The target is a DUF6457 domain-containing protein from Actinomycetes.

Target sequence: MAKSSNPAVEAEKMRRMGEWLDAVVAELGLAPEVLEQVRTPMLDMIAEVAHGPSRPGAPLTAMLVGLVSDPGDVDAILARVARIRELAAGWPQDG

Starting nanobody, numbered sequentially along the chain: DVQLQASGGGSVQAGGSLRLSCVASQNISDFSLAGWYRQVPGSQRERVALIIEGKILLAGSVEGRFTISRDNAKNSIYLQMNNLKPEDSAVYYCRAVGLDSYWGQGTQVTVSS

Predicted structure:
């Protein structure tokens, strides 16, 4: 999961992220188990988009996956994340 | 739109086998998800076996007993169910997800002890 050379720093970052996302989930009235199940693949997709096709486009890519997915439909979200990761991996480099 | 037709359900004794088929009305080989779910009355529909971008995801309760496959030439998704148990009794639904999500009508599987 984490590849940090300092496990305590990485653990604190993940704890802070968890606290923030818990608050967002509550504010938006979402089922918290959906986030738990999609979080890692979604973060991997965001990193791949940011380091490949477009750094500023990465957060918006995640938003777009959310817009086309029914709330709570984990398997559809995972399927769309997997498709976008394929698209990012094949994206042409600017020549 | 895509129509999915599920078949192959039936009654079988524990330890037996069944093969479910799901035929799509058009080509679904390019869809990112194809798979099977099941539902017992009063419960949520649950994941059984999925193919997501070529990777197989099986529910732990069916691992080693169920095998999912697809035949793109026949626009079909299959679930081979071996060593069936009474707790496998449910209505089984196939699903395909491309731009939109499509569900089959379901096929009943009943496993008696």
């Amino acid at each position: 999961m984490a590849k940090s050379s300092n496990p305590a720093v990485e653990a604190e970052k993940m704890r802070r992220m968890g606290e923030w996302l818990d608050a967002v989930v509550a504010e938006l009235g979402l089922a918290p188990e959906v986030l738990e199940q999609v979080r890692t693949p979604m973060l991997d997709m965001i990193a791949e988009v940011a380091h490949g096709p477009s750094r500023p486009g990465a957060p918006l890519t995640a938003m777009l996956v959310g817009l086309v997915s029914d709330p709570g439909d984990v398997d559809a979200i995972l399927a769309r994340v997997a498709r976008i990761r394929e698209l990012a991996a094949g994206w042409p480099q600017d020549g | 739109d895509v129509q999915l037709q599920a078949s192959g359900g039936g009654s079988v004794q524990a330890g037996g086998s069944l093969r479910l088929s799901c035929v799509a009305s058009q080509n679904i080989s390019d869809f990112s998800l194809a798979g099977w779910y099941r539902q017992v009355p009063g419960s949520q529909r649950e994941r059984v076996a999925l193919i997501i971008e070529g990777k197989i995801l099986l529910a732990g309760s069916v691992e080693g007993r169920f095998t999912i496959s697809r035949d793109n030439a026949k626009n079909s998704i299959y679930l081979q169910m071996n060593n069936l148990k009474p707790e496998d009794s449910a209505v089984y639904y196939c699903r395909a997800v491309g731009l939109d999500s499509y569900w089959g009508q379901g096929t009943q599987v009943t496993v008696s002890s």

All structures and binding changes described here are computed predictions, and none has been confirmed by measurement.

In the binder, CDR1 residue S32 rests against target A79, and the backbone of CDR3 residue L99 hydrogen-bonds to target R80. Is predicted binding weaker or stronger with S32Q/L99F? Weaker. The model cannot place this variant with confidence. Both side chains grow, so crowding is possible, but neither can be singled out.

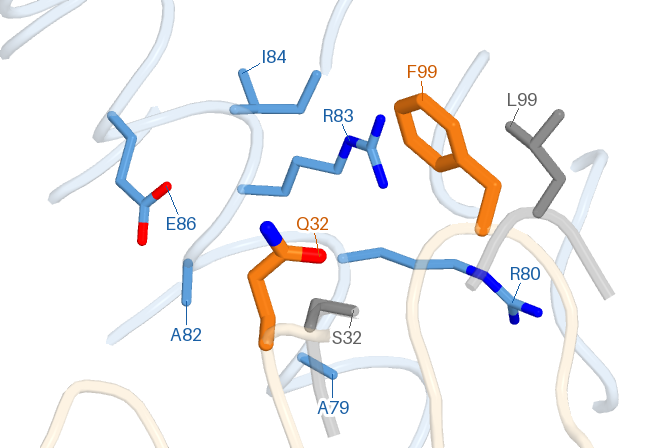
S32Q/L99F near target A79, R80 and R83, with old side chains in gray, new ones in orange and target residues in blue. These views use one predicted model apiece and draw its polar contacts as dashes; the text counts only contacts that most of the models share.

The binder's L57, in CDR2, has no lasting contact, while V97, in CDR3, only grazes target A76 and R80. Might L57I/V97I be expected to bind more poorly? No, it should bind better, and it becomes the working design. I57 stays clear of the target, but I97 settles against target A76. Its extra carbon probably fills a small gap beside the alanine's methyl group.

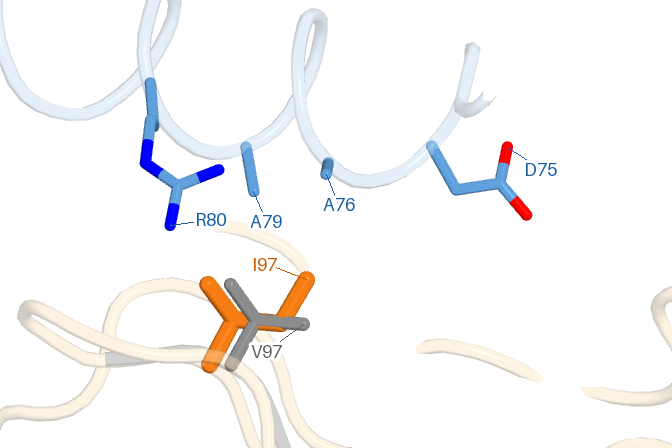
V97I beside target D75, A76, A79 and R80.

Binder S32 now lies against target A79 and R83, and I52, in CDR2, also meets A79. For predicted binding, is S32N/I52V an upgrade or a downgrade? A downgrade. N32 hydrogen-bonds to the backbone of target A79, but the shorter V52 only brushes target A79 and A82, and binder E53 loses its salt bridge to target R83. The new bond apparently does not cover those losses.

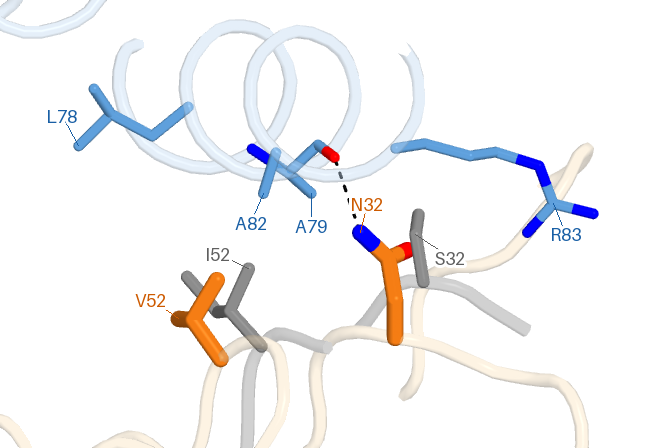
S32N/I52V beside target L78, A79, A82 and R83.

In CDR3, the binder's R95 forms a salt bridge with target D73, near where I97 meets target A76. Should R95N/I97Q bind more weakly or more strongly? Much more weakly, with no reliable placement in the model. Giving up both a charge pair and a nonpolar contact for neutral amides is a plausible cause.

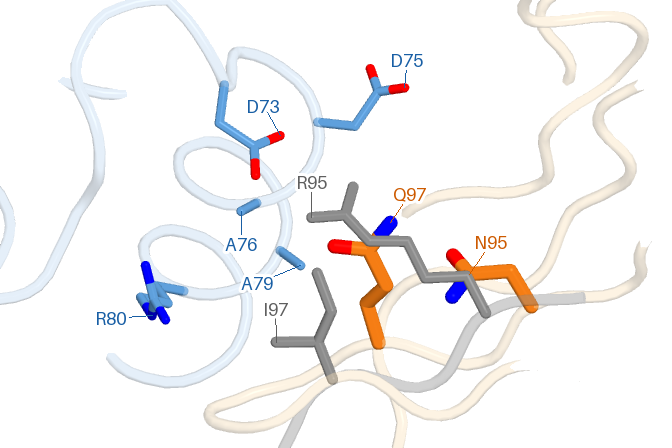
R95N/I97Q near target D73, D75 and A76.

The next step again alters binder S32 and I52, which share target A79, and adds CDR2 residues I56 and L58, which have no steady contacts. Would we expect poorer binding from S32N/I52V/I56T/L58Y? Yes. As before, N32 bonds to the backbone of target A79, V52 makes only glancing contact, and binder E53 loses its bridge to target R83. T56 and Y58 do not engage the target and offer no rescue.

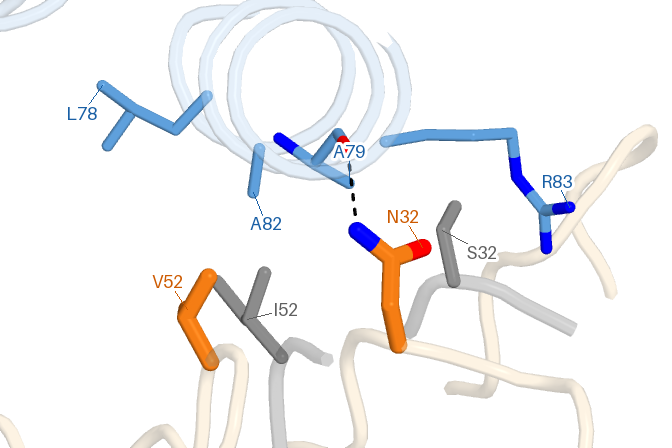
S32N/I52V with target L78, A79, A82 and R83.

The binder's E53, in CDR2, lies along target A82, R83 and E86 and pairs with the charge of R83, while I97 sits against target A76. Is E53M/I97W a predicted upgrade or downgrade? A large downgrade, and its position on the target is uncertain. Methionine cannot form a salt bridge, and tryptophan may fit awkwardly against the helix.

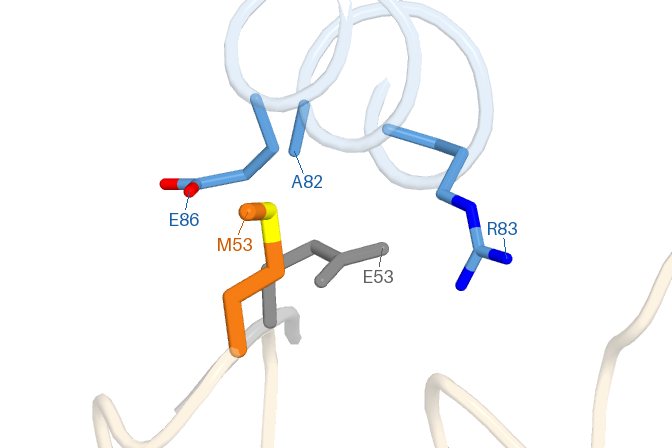
E53M, overlaid on the earlier design's pose, near target A82, R83 and E86.

Binder S32 touches target A79 and R83, and S101, in CDR3, skims target R80. I28, in CDR1, and I56 have no steady contacts. Is I28L/S32D/I56T/S101D modelled as weaker or stronger? Neither, so the working design stays. D32 forms a salt bridge with target R83, and binder E53 switches from that arginine to target R85. On the binder's CDR3, the backbone bond to target R80 moves from L99 to G98. However, binder I52 leaves target A79, and D101 sits near the like charge of target D73. The gains and losses seem to cancel.

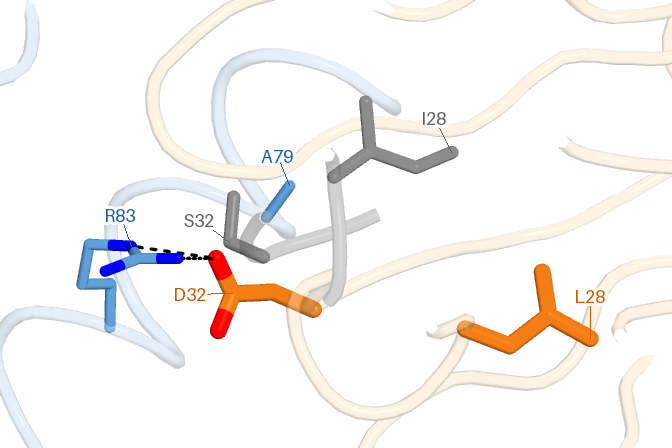
I28L/S32D, shown with target A79 and R83.

The backbones of binder D30 (CDR1) and L99 bond to target R83 and R80, respectively. L50 (CDR2) leans on target D75, and S101 skims target R80. Might D30Y/L50R/L99F/S101G be expected to bind more poorly? Yes, far more poorly, and no dependable complex emerges. Several bulkier side chains arrive together and may disturb the loops, though the cause is unresolved.

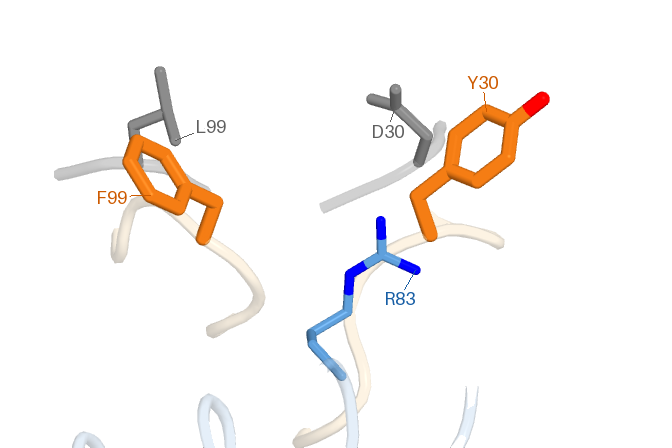
D30Y/L99F near target R83.

Binder S32 contacts target A79 and R83, R95 pairs with target D73, and CDR3 residues G98 and S101 lightly touch target R80. Does the model treat S32T/R95N/G98R/S101F as an upgrade or a downgrade? A severe downgrade, without a trustworthy pose. The charge pair is removed, and a new arginine arrives near one of the target's own. Either could hurt.

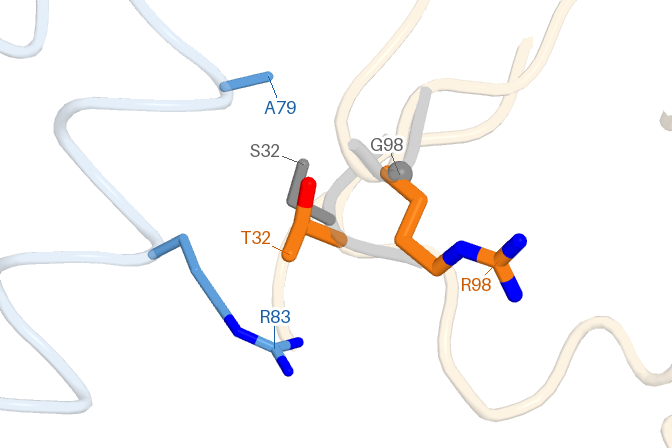
S32T/G98R, overlaid on the earlier design's pose, near target A79 and R83.

In the binder's CDR1, S29 and A34 make no steady contact, while S32 meets target A79 and R83. S101 still skims target R80. Is predicted binding weaker or stronger with S29L/S32N/A34V/S101D? Stronger, and this becomes the working design.

N32 keeps the serine's contacts and adds hydrogen bonds to target R83 and E86. An amide both accepts and donates hydrogen bonds, which suits these oppositely charged neighbors. Binder E53 moves its salt bridge from target R83 to R85, and binder I52 leaves target A79. L29 and V34 stay off the interface, and D101 lies near the like-charged target D73. The new bonds are a tempting explanation, but N32 bonded differently in the earlier, weaker variants, so its benefit may depend on the accompanying changes.

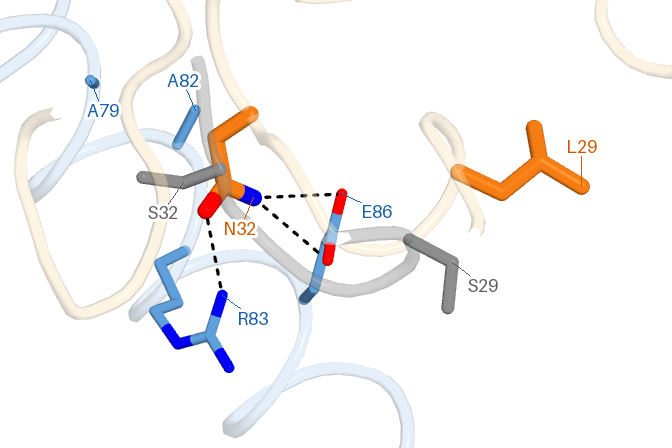
S29L/S32N, shown with target A79, A82, R83 and E86.

Binder N32 now links target R83 and E86, and G98 lies just within reach of target R80 and R83. Would N32M/G98R be expected to bind less well? Yes, much less well. M32 lies against target A79, A82 and R83 but cannot replace the amide's hydrogen bonds, and R98 makes only faint contact. Binder D30 also loses its backbone bond to target R83, and binder E53 its bridge to target R85. Added nonpolar contact seems a poor trade for these polar links.

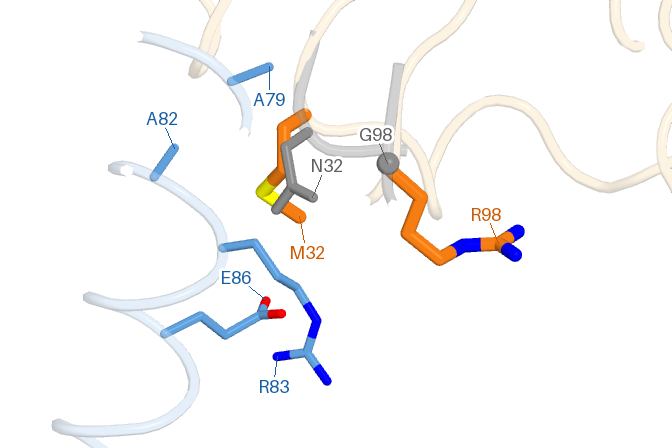
N32M/G98R beside target A79, A82, R83 and E86.

The binder's D30 bonds through its backbone to target R83, L50 leans on target D75, R95 pairs with target D73, and L99 brushes target R80 and R83. For predicted binding, is D30E/L50M/R95Q/L99F an upgrade or a downgrade? A steep downgrade, with no convincing pose. Glutamine lacks arginine's charge, which may matter, but both R95 replacement and L99F have already appeared in weaker variants, and their effects cannot be separated here.

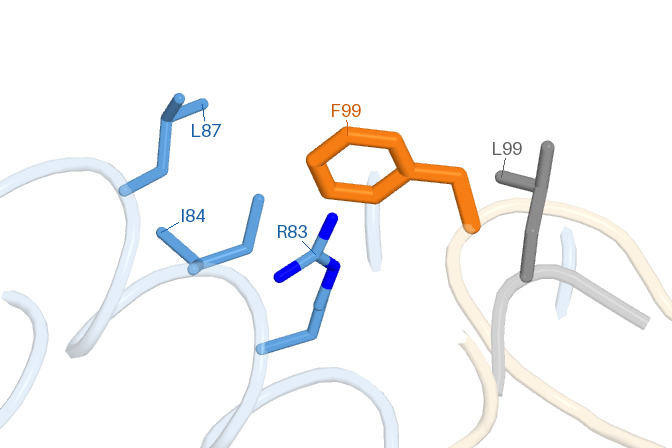
L99F near target R83, I84 and L87.

Binder I97 now nestles against target A76, A79 and R80, while G98 grazes target R80 and R83. Should I97W/G98K bind more weakly or more strongly? Far more weakly. W97 reaches the same residues as isoleucine, and K98 finds no steady partner. Binder I52 regains target A79, but binder D30 and N32 lose their hydrogen bonds to target R83, and binder E53 approaches the like charge of target E86. The added bulk in CDR3 probably shifts the other loops out of register.

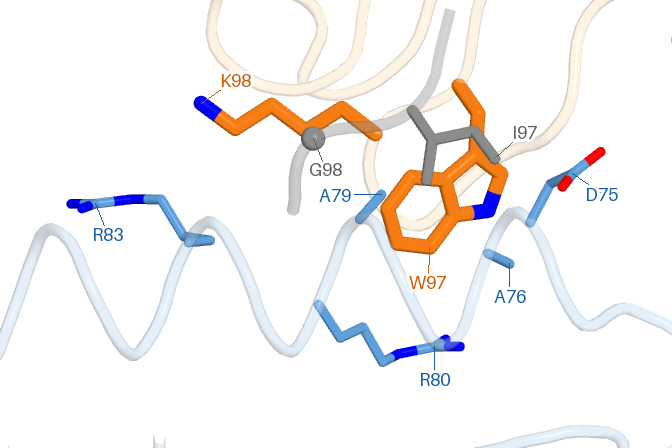
I97W/G98K beside target A76, A79, R80 and R83.

In the binder's CDR2, L50 rests on target D75, and I52 now lies against target L78 and A82. Might L50V/I52V be expected to bind more poorly? No, it should bind better, and both changes join the working design. V50 only grazes target D75, while V52 keeps its contact with target L78. Binder E53 gains contact with target R85 beyond its salt bridge, although binder D30 loses its backbone bond. Smaller side chains may let CDR2 sit more comfortably, but the contacts do not clearly explain the gain. I52V also featured in weaker variants, so context appears to matter.

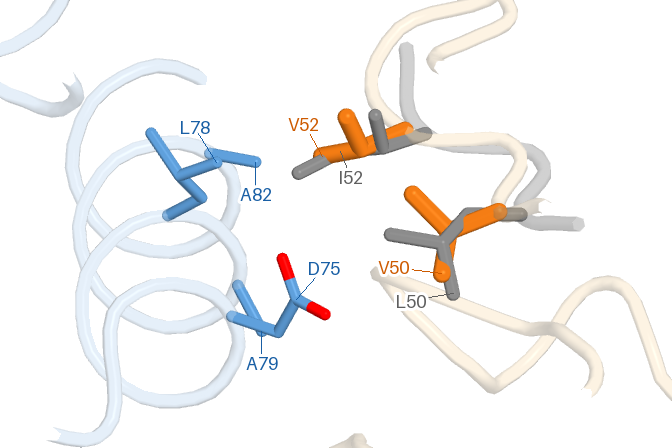
L50V/I52V beside target D75, L78, A79 and A82.

Binder N32 bonds to target R83 and E86, and its CDR1 neighbor L33 covers target D75 and A79. E53 pairs with target R85, and L99 lies along target R83. Is N32S/L33I/E53L/L99Q a predicted upgrade or downgrade? A major downgrade, and the model finds no secure placement. Contacts in every CDR change at once, so the missing amide and charge are only suspects.

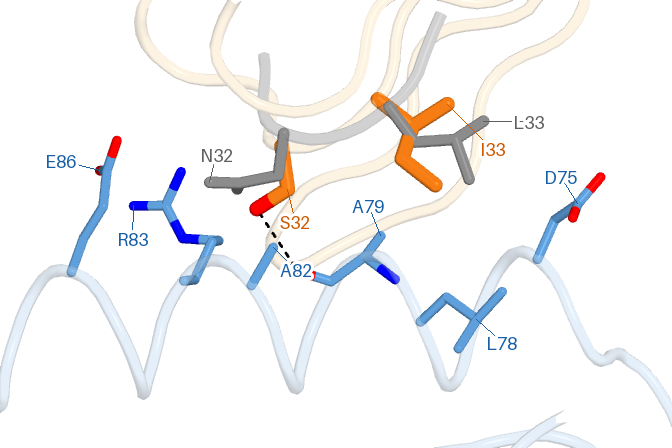
N32S/L33I beside target D75, A79, R83 and E86.

The binder's E53 and R95 form salt bridges with target R85 and D73, respectively. Is E53M/R95Y modelled as weaker or stronger? Much weaker, with an uncertain pose. Both replacements are sizeable but uncharged, which suggests that bulk cannot stand in for these charge pairs.

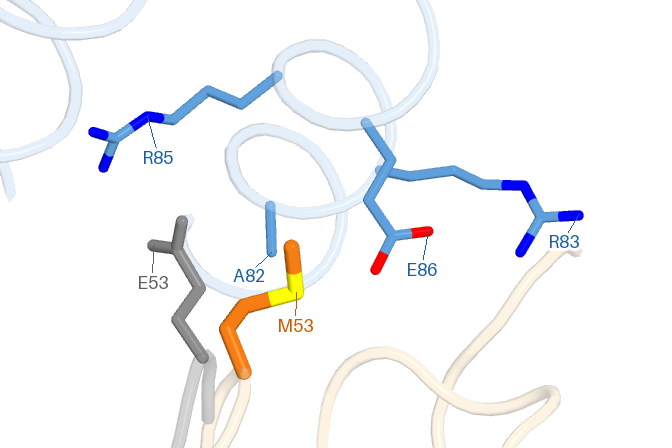
E53M, overlaid on the earlier design's pose, near target A82, R83, R85 and E86.

Binder N32 hydrogen-bonds to target R83 and E86, and G98 sits at the edge of target R80 and R83. Would we expect poorer binding from N32I/G98E? Yes, far poorer, and the complex cannot be modelled reliably. Isoleucine's side chain offers no hydrogen bonds. Glutamate might seem suited to the nearby arginines, yet variants with either charge at binder position 98 fare badly. That hints at a need for glycine's small size or flexibility, although this position is never changed alone.

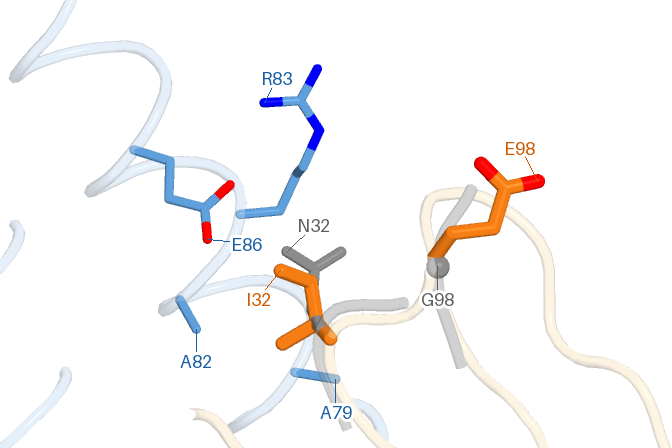
N32I/G98E near target A79, A82, R83 and E86.

The binder's I57 just brushes target L78, and D101 sits near the like charge of target D73. For predicted binding, is I57A/D101E an upgrade or a downgrade? A downgrade. A57 loses touch with the target and E101 retains the unfavorable charge, although binder I97 regains contact with target A76. Losing a little nonpolar contact may contribute, but these small shifts explain little.

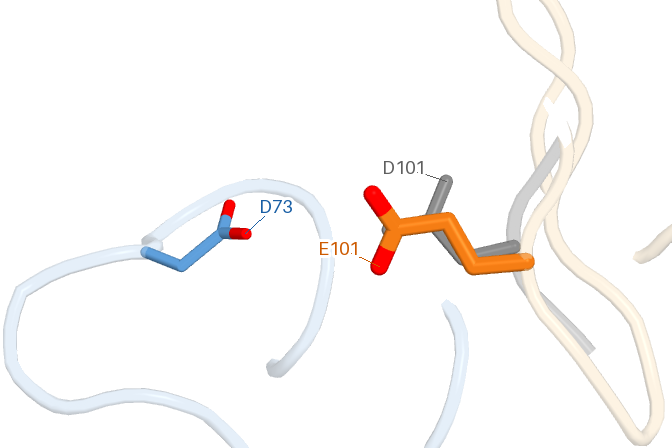
D101E near target D73.

Binder L33 covers target D75 and A79, and R95 pairs with target D73. Is predicted binding weaker or stronger with L33R/R95Y? Far weaker, again without a reliable pose. An arginine at position 33 could in principle pair with target D75, but the binder's framework residue R47 already does so. The new charge may be hard to bury beside the target's alanine, and tyrosine gives up the salt bridge.

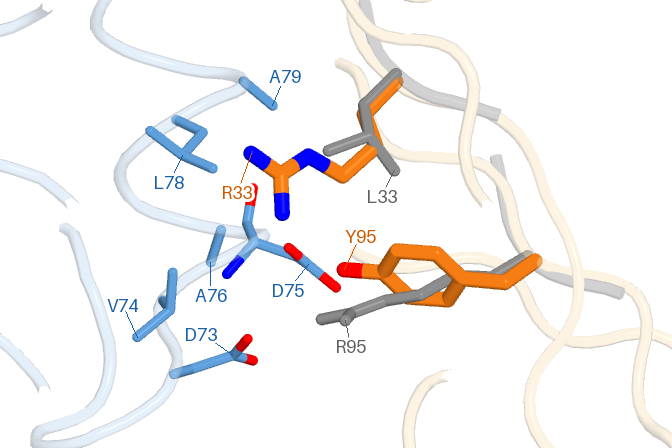
L33R/R95Y, overlaid on the earlier design's pose, near target D73, D75 and A79.

The best design overall carries S29L/S32N/A34V/L50V/I52V/L57I/V97I/S101D. It is predicted to bind far better than the starting nanobody, with moderate confidence in the modelled interface.

Final sequence: DVQLQASGGGSVQAGGSLRLSCVASQNILDFNLVGWYRQVPGSQRERVAVIVEGKIILAGSVEGRFTISRDNAKNSIYLQMNNLKPEDSAVYYCRAIGLDDYWGQGTQVTVSS

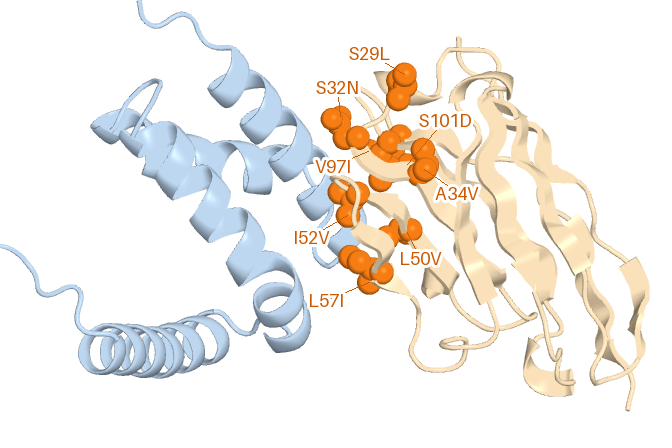
The whole final complex, with the target in pale blue, the binder in pale orange and side chains that differ from the start as orange spheres.

The predictions favor a binder that matches the charges at both ends of the target's stretch from loop residue D73 along the helix to E86. At the acidic end, binder R95 pairs with target D73, while framework residues R47 and Y37 give target D75 a salt bridge and a hydrogen bond. Neither framework residue is varied here. At the other end, binder E53 pairs with target R85, and the compact amide of binder N32 links target R83 and E86.

Between the ends, the predictions favor modest aliphatic side chains: binder L33 and I97 against target A79, V52 against target L78, and L99 along target R83. They also favor a small V50 and keeping glycine at binder position 98. Binder D101 is tolerated near target D73, with no evidence that it helps.

The changes to avoid are those that remove the charge from binder positions 53 or 95, make position 32 nonpolar, put large aromatics at 97 or 99, or add a long charged side chain at 98. Each appears only in variants predicted to be weaker, though always alongside other changes, so these are patterns across combinations and the share of each remains uncertain.